User: What is the target, and where does the binder sit on it?

Model: It is YoeB, a putative mRNA interferase from Ignavibacteria. The binder, a nanobody, is modelled against a mostly helical surface that mixes hydrophobic and charged side chains. All structures and effects on binding here come from computation, and none is measured.

User: Here is the target: MFWADESVKQLDELKKSKIENLDLYLTKIIELLESIKKDPFKGLGKPEPLKEYYPKSWSRRINKKDRLIYKIEKDKVYIISIIGHYD

And the starting nanobody: QVQLVESGGGSVQAGGSLRLSCAASGSILDSNKMAWFRQAPGKGREGVAVIFFGPQAPDAVKGRFTISQDNAKNTLYLQMNSLKPEDTAMYYCAAVDLDFPRNGKKYRLDIAYWGQGTQVTVSS

Here is the predicted structure of the unmutated complex.
């Protein structure tokens, strides 16, 4: 898996914020990544294609507010964003 | 070569308790963040207790499951109390690679090692 620069910045910001449930947030991301490895288009987090990035980009739900945004190119998975969501 | 070995699973009545152990090889506890995951039949693996920056548990098991580790014994523990039938699952010890490499490499947030699992069955 490959992490885009924005997703790396978001991970750094998330760690520095010391949010109360950071460890559980990271754990949810791990669960979604394991699910994506098995099948990029099915599994945990209600996988949905993004209209503006279809078929390149997909989302999975981290919580009510935040989405894991990723794209698949040539059988590689790229992590685009881990904070916020596209609608 | 086996890096993580779970034990302590078994069958128990609802309301009962179990303590799971995870024996780690080498320096796994020193080099990794540790977690317990579970997987019920037909479901994905879900985290049920983690120690990344401090012990945490999700709402479904909060107050009932407690994670701890003993680096001197190279062992991770999960104390499970007030067990419910919905806690029935295969329980896995996991070593998490939460690495922030220098030299321009990107973050890793990945499972470095999975244990083979220990079955917990809770009957009503």
């Amino acid at each position: 898996m490959f992490w885009a620069d924005e997703s790396v910045k978001q991970l750094d910001e998330l760690k520095k914020s010391k949010i109360e449930n950071l460890d559980l947030y990271l754990t949810k991301i791990i669960e979604l990544l394991e699910s994506i490895k098995k099948d990029p288009f099915k599994g945990l987090g209600k996988p949905e294609p993004l209209k503006e990035y279809y078929p390149k980009s997909w989302s999975r739900r981290i919580n009510k507010k935040d989405r894991l945004i990723y794209k698949i190119e040539k059988d590689k998975v790229y992590i685009i964003s881990i904070i916020g969501h596209y609608d | 070569q086996v890096q993580l070995v779970e034990s302590g699973g078994g069958s128990v009545q609802a309301g009962g308790s179990l303590r799971l152990s995870c024996a780690a090889s080498g320096s796994i506890l020193d080099s990794n963040k540790m977690a317990w995951f579970r997987q019920a039949p037909g479901k994905g693996r879900e985290g049920v207790a983690v120690i990344f920056f401090g012990p945490q548990a999700p709402d479904a098991v909060k107050g009932r499951f407690t994670i701890s580790q003993d680096n001197a014994k190279n062992t991770l523990y999960l104390q499970m109390n007030s067990l419910k039938p919905e806690d029935t699952a295969m329980y896995y010890c996991a070593a998490v690679d939460l690495d922030f490499p220098r030299n321009g490499k990107k973050y890793r947030l990945d499972i470095a090692y999975w244990g083979q699992g220990t079955q917990v069955t809770v009957s009503s």

Numbering runs sequentially along each chain, with no antibody scheme. How do the two meet?

Model: The binder's CDR2 gathers around target D23, while CDR3 covers hydrophobic target residues including W3, V8, L11 and I30. Framework residues meet target T27, E31 and E34. Each candidate mutates the incumbent, the best design so far, and is compared with it.

User: Summarise what A57W/K106V means for binding.

Model: Greatly reduced binding is predicted. Binder A57 in CDR2 only grazes target L24, and K106 in CDR3 has no consistent partner. The candidate cannot be placed reliably. Tryptophan may be too bulky there, but neither mutation is isolated.

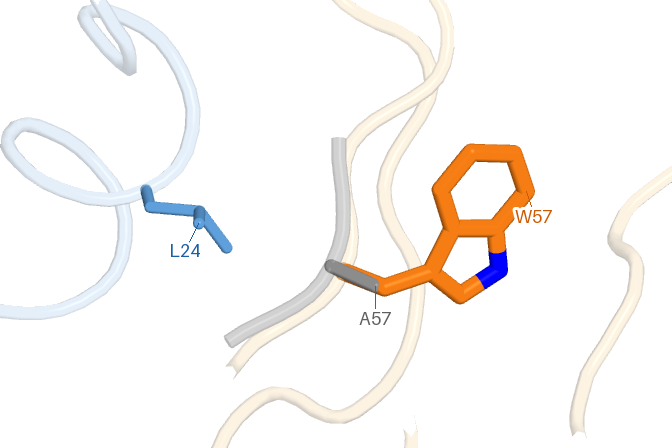
A57W beside target L24, with the old side chain gray, the new one orange and target residues blue. Here and below, any dashes link polar atoms that lie close in one sampled model; some don't hold up in repeat predictions, and the text doesn't count them.

User: Is the interaction likely to be reinforced by F52N/P58M?

Model: No, likely severely undermined. In CDR2, F52 lies against target D23, L26, T27 and I30, while P58 brushes L24. No dependable binding arrangement emerges. Polar asparagine may be a poor substitute on that partly hydrophobic surface, though P58M could also be responsible.

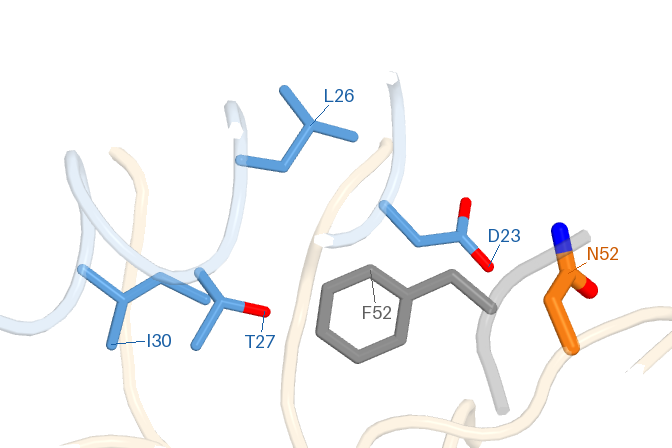
F52N, overlaid on the earlier design's pose, with target D23, L26, T27 and I30.

User: What does F53D do to the strength of the complex?

Model: It is predicted to weaken it. This CDR2 phenylalanine rests on target L22 and D23. Aspartate keeps the backbone hydrogen bond to D23 but gives up the packing and brings two negative charges together. Neighbouring F52 also loses its own bond to D23 and its contact with I30. Together, these changes plausibly explain the drop.

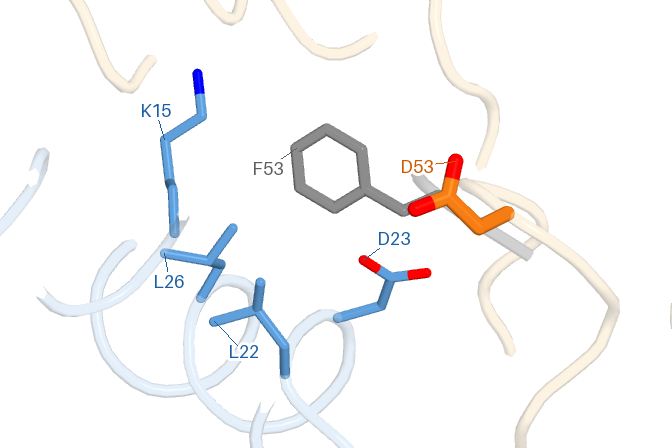
F53D with target K15, L22, D23 and L26.

User: How does F53D/Y107L compare with the incumbent in affinity?

Model: It outperforms it in the prediction and becomes the incumbent. D53 behaves as before, so the gain points to Y107L in CDR3. Tyrosine touches target V8 and L11, whereas leucine also reaches W3. Binder L98 now meets target L26, and P101 meets V8, suggesting that the smaller side chain lets the loop settle closer.

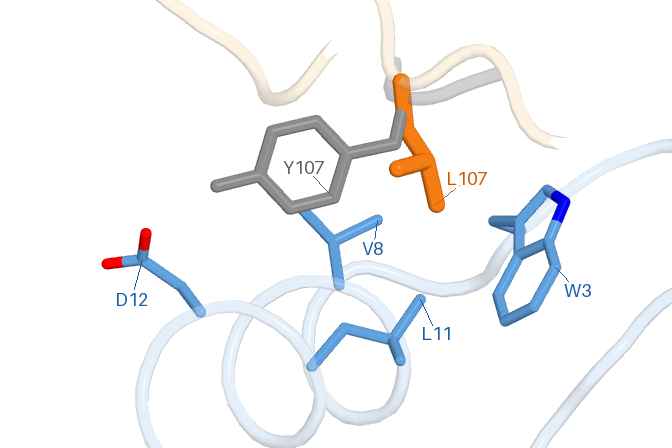
Y107L with target W3, V8, L11 and D12.

User: Does P58V raise, lower or preserve binding?

Model: It raises predicted binding and is carried forward. Valine, like proline, only skims target L24. Elsewhere, binder E46 gains contact with target L44 and I111 with E34, and D53 eases away from D23's charge, although F37 leaves T27 and I30. The benefit may be indirect, through a freer CDR2 backbone.

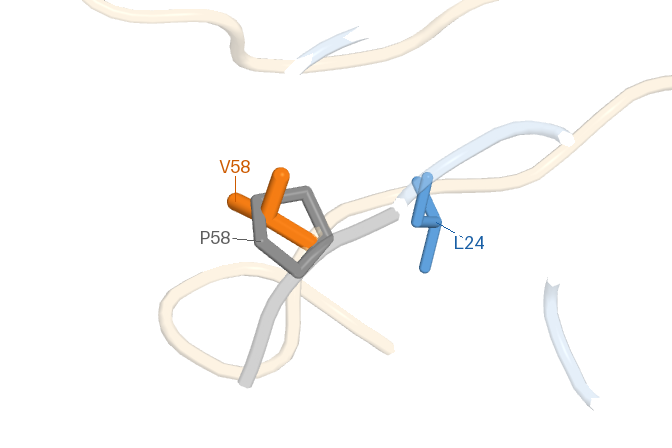
P58V beside target L24.

User: What is the consequence of restoring the tyrosine with L107Y?

Model: Reduced binding is expected. Leucine nestles among target W3, V8 and L11, while tyrosine scarcely reaches W3. Binder L98 and F100 lose target L26, and P101 loses V8. This patch seems to suit a compact aliphatic group better than a long ring with a hydroxyl.

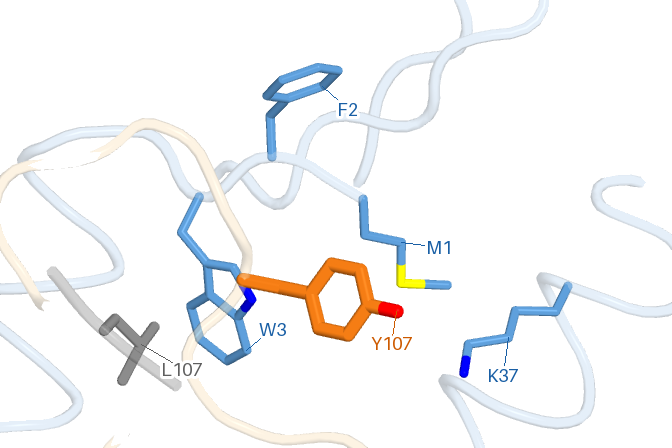
L107Y, with the old binder overlaid on the new pose, and target M1, F2, W3 and K37.

User: Is F52L/Q56N likely to reinforce the interaction?

Model: Yes, likely reinforced, and this candidate takes over as incumbent. L52 keeps phenylalanine's contact with target D23 and adds a backbone hydrogen bond to it. N56 gives up glutamine's packing on L24 and just brushes D23. Binder D53 now forms a salt bridge with target K15 and rests on L22. Two smaller side chains may seat CDR2 better, but the credit cannot be divided.

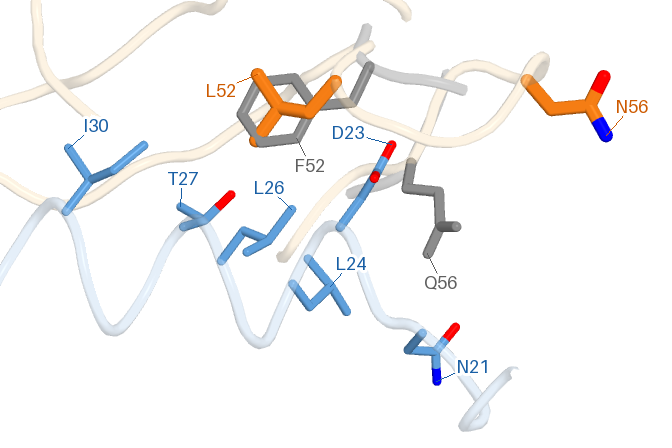
F52L/Q56N with target N21, D23, L24, L26, T27 and I30.

User: What does V96A/F100L do to the complex?

Model: It weakens it sharply, as modelled. In CDR3, V96 lightly touches target I30, and alanine loses even that. L100 retains phenylalanine's contacts with target L11 and K15 but misses L26, as does binder L98. Trimming both side chains may leave the loop poorly supported.

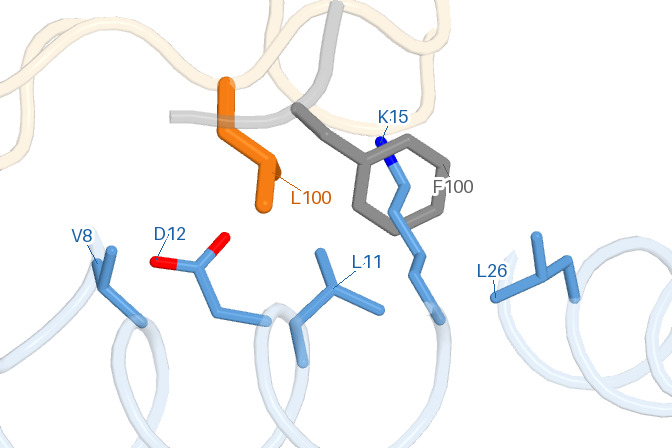
F100L with target V8, L11, D12, K15 and L26.

User: How does L109V compare in affinity?

Model: It is predicted to fall short. Binder L109, in CDR3, sits among target W3, I29 and I30. Valine swaps I29 for L33, and binder L98 loses target L26. The shorter side chain probably fills this hydrophobic spot less well.

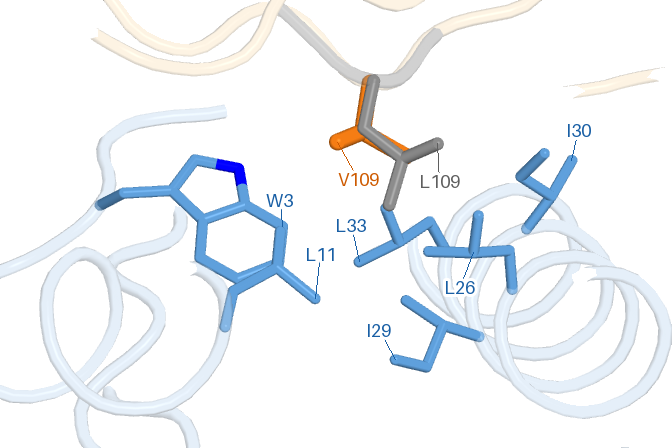
L109V with target W3, L11, L26, I29, I30 and L33.

User: Consider I51T/D59R. Does it raise, lower or preserve binding?

Model: It lowers predicted binding greatly. Both CDR2 residues are marginal contacts, I51 with target D23 and D59 with L24, yet the candidate has no reliable placement. Losing hydrophobic bulk or reversing a charge could disturb the loop, but the contacts do not settle the cause.

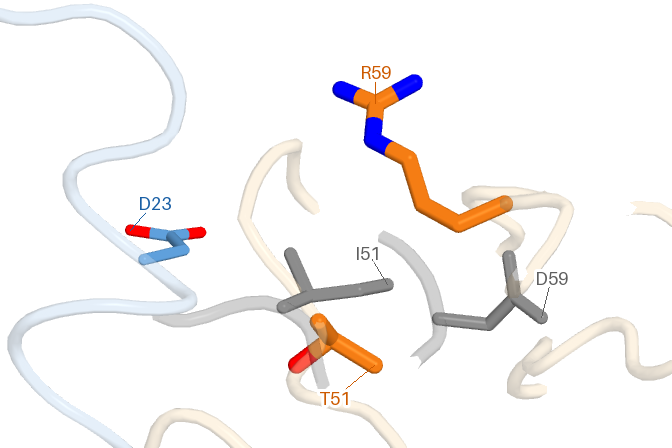
I51T/D59R, overlaid on the earlier design's pose, with target D23.

User: Summarise the effect of F100M/L109I.

Model: Essentially unaltered binding is predicted, so the incumbent stays. M100 covers target L11, K15 and L26 just as phenylalanine does. I109 touches W3, I30 and L33, the same partners as valine. Its extra carbon may help, or M100 may compensate, as may a new backbone hydrogen bond from binder G104 to target D12.

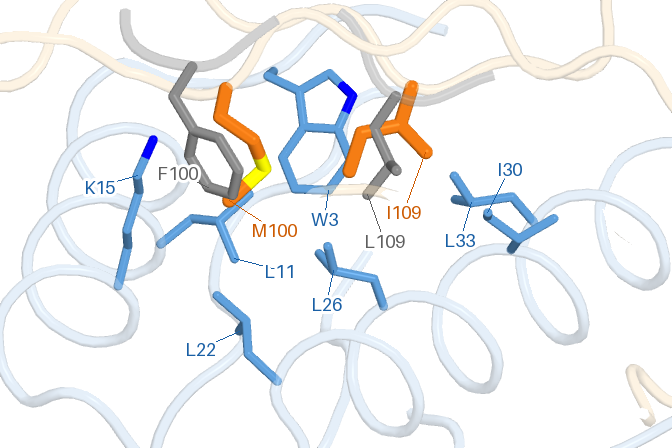
F100M/L109I with target W3, L11, K15, L22, L26, I30 and L33.

User: Is the interaction likely to be reinforced by L52R/L107Y?

Model: No, likely heavily undermined. The incumbent has L52 against target D23 and L107 against W3, V8 and L11, but this candidate yields no trustworthy arrangement. Arginine might seem a natural partner for D23, yet the pair shows no benefit. L107Y is already unfavourable in an earlier candidate, so arginine's share is unclear.

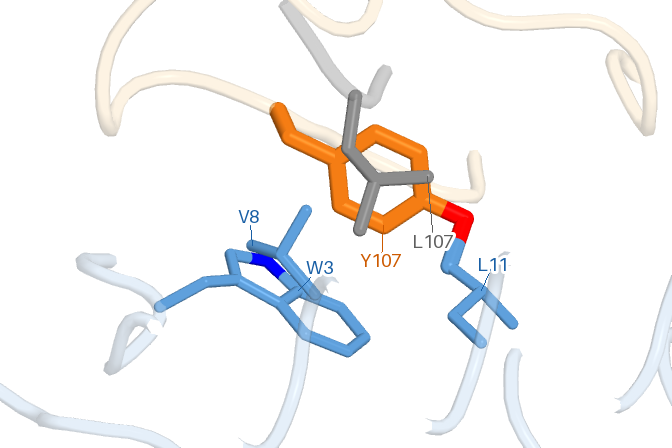
L107Y with target W3, V8 and L11.

User: What does D53Q/V96Y do to the strength of the complex?

Model: It is expected to weaken it greatly. Q53 loses aspartate's salt bridge to target K15 and hardly reaches L22, while the backbone bonds from binder 52, 53 and 54 to target D23 disappear. Y96 does more than valine, hydrogen bonding to target T27 and lying against T27 and I30. Its bulk may push CDR2 out of place, though glutamine could contribute.

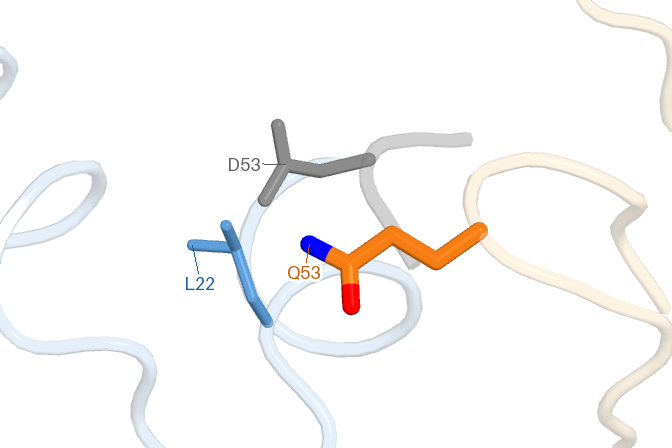
D53Q, with the old binder overlaid on the new pose, and target L22.

User: How does L109E compare with the incumbent?

Model: Its predicted affinity falls far short. Glutamate abandons leucine's partners, target W3, I29 and I30, and only grazes M1. The whole binder shifts, and D53 loses target K15 and L22. The likely reason is the cost of burying a charge among hydrophobic side chains.

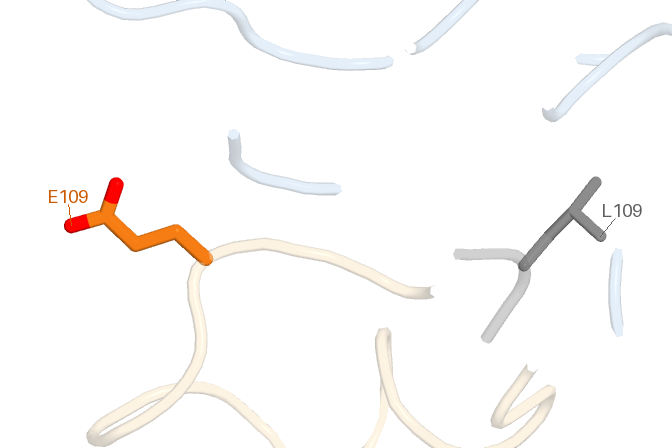
L109E, with the old binder overlaid on the new pose and no target residue near enough to draw.

User: Does D53M raise, lower or preserve binding?

Model: It preserves predicted binding and is not adopted. Methionine rests on target L22 and D23, giving up the K15 salt bridge but also removing the repulsion from D23. CDR2 loses its backbone bonds to D23, while binder N56 gains hydrogen bonds to target N21 and D23. These trades appear to balance.

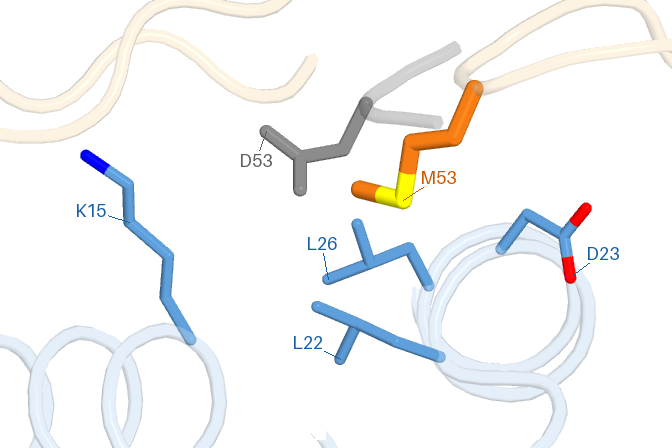
D53M with target K15, L22, D23 and L26.

User: What is the binding consequence of P101V?

Model: Strongly reduced binding is predicted. Binder P101, in CDR3, lies against target V8 and D12, whereas valine finds no lasting partner. Proline's ring restricts the backbone, so it may also hold the loop in a shape that fits the helix.

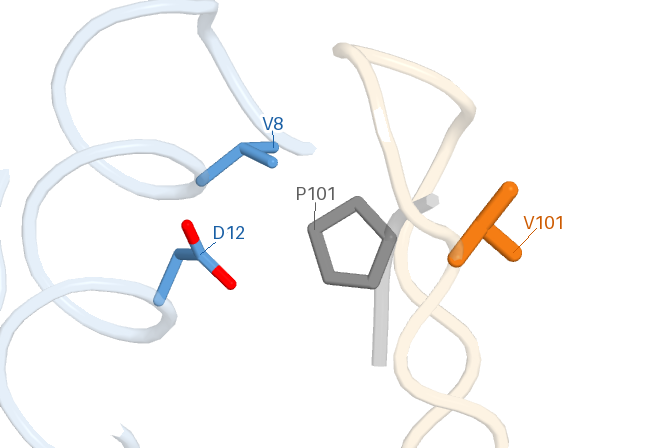
P101V with target V8 and D12.

User: Is F100L alone likely to reinforce the interaction?

Model: No, likely left as is, and the incumbent remains. Here leucine keeps target L11, K15 and L26. Binder L98 loses L26, but N103 and G104 gain backbone hydrogen bonds to target D12. An aromatic ring seems unnecessary, which points to V96A, alone or in combination, as the problem in V96A/F100L.

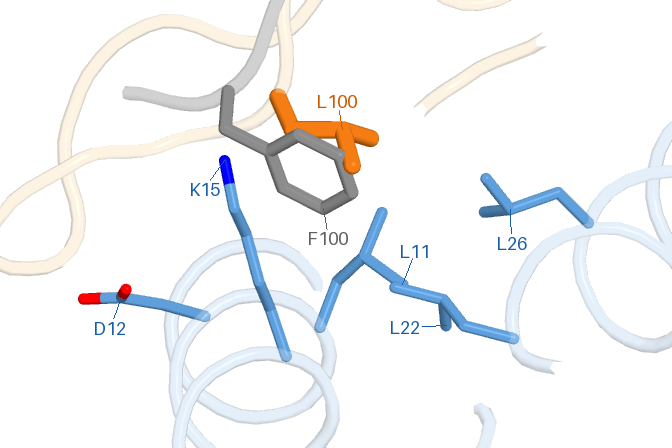
F100L with target L11, D12, K15, L22 and L26.

User: What does D59P do to the complex?

Model: It weakens it in the prediction. Either residue only brushes target L24, but with proline, binder L52 loses its backbone bond to target D23, and D53 loses K15 and L22. New contacts from N56 to target N21 and L24 apparently do not compensate. Proline may constrain CDR2 awkwardly.

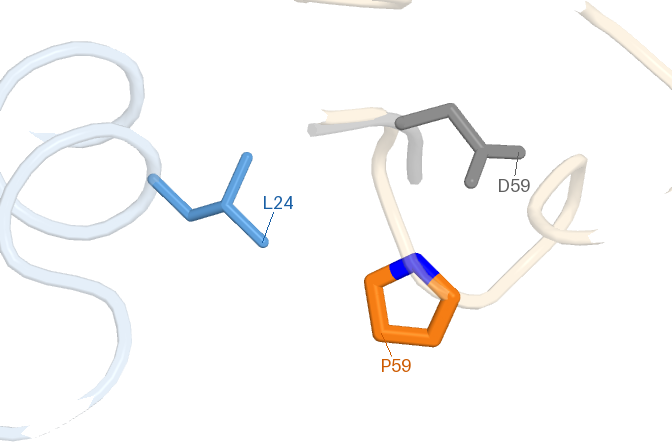
D59P, with the old binder overlaid on the new pose, and target L24.

User: Which design is best overall?

Model: The one carrying F52L/F53D/Q56N/P58V/Y107L. It is predicted to bind far better than the start, and its interface is modelled with confidence.

Its sequence is: QVQLVESGGGSVQAGGSLRLSCAASGSILDSNKMAWFRQAPGKGREGVAVILDGPNAVDAVKGRFTISQDNAKNTLYLQMNSLKPEDTAMYYCAAVDLDFPRNGKKLRLDIAYWGQGTQVTVSS

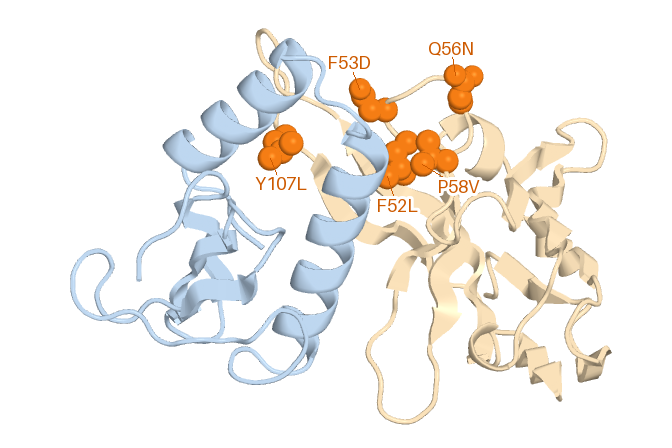
The whole final complex, with the target pale blue, the binder pale orange and side chains that differ from the start as orange spheres.

User: What does this target want from a binder?

Model: The predictions favour a hydrophobic CDR3. That means leucine at 107 against target W3, V8 and L11, leucine or possibly isoleucine at 109 against W3 and I30, and proline at 101 against V8 and D12. Position 100 accepts phenylalanine, leucine or methionine over target L11, K15 and L26. Valine is the safest choice at 96.

In CDR2, they favour L52 together with N56, valine at 58, and hydrogen bonds to target D23. Position 53 can pair aspartate with target K15 or pack methionine on L22, although aspartate's value depends on its surroundings. Binder G47's backbone bond to target E31, D110's salt bridge to K37 and W114's bond to E34 complete the modelled interface, but are untested by mutation.

They argue against glutamate or valine at 109, tyrosine at 107, valine at 101 and proline at 59. Residues that scarcely touch the target also deserve care, since changing them can reposition a whole loop.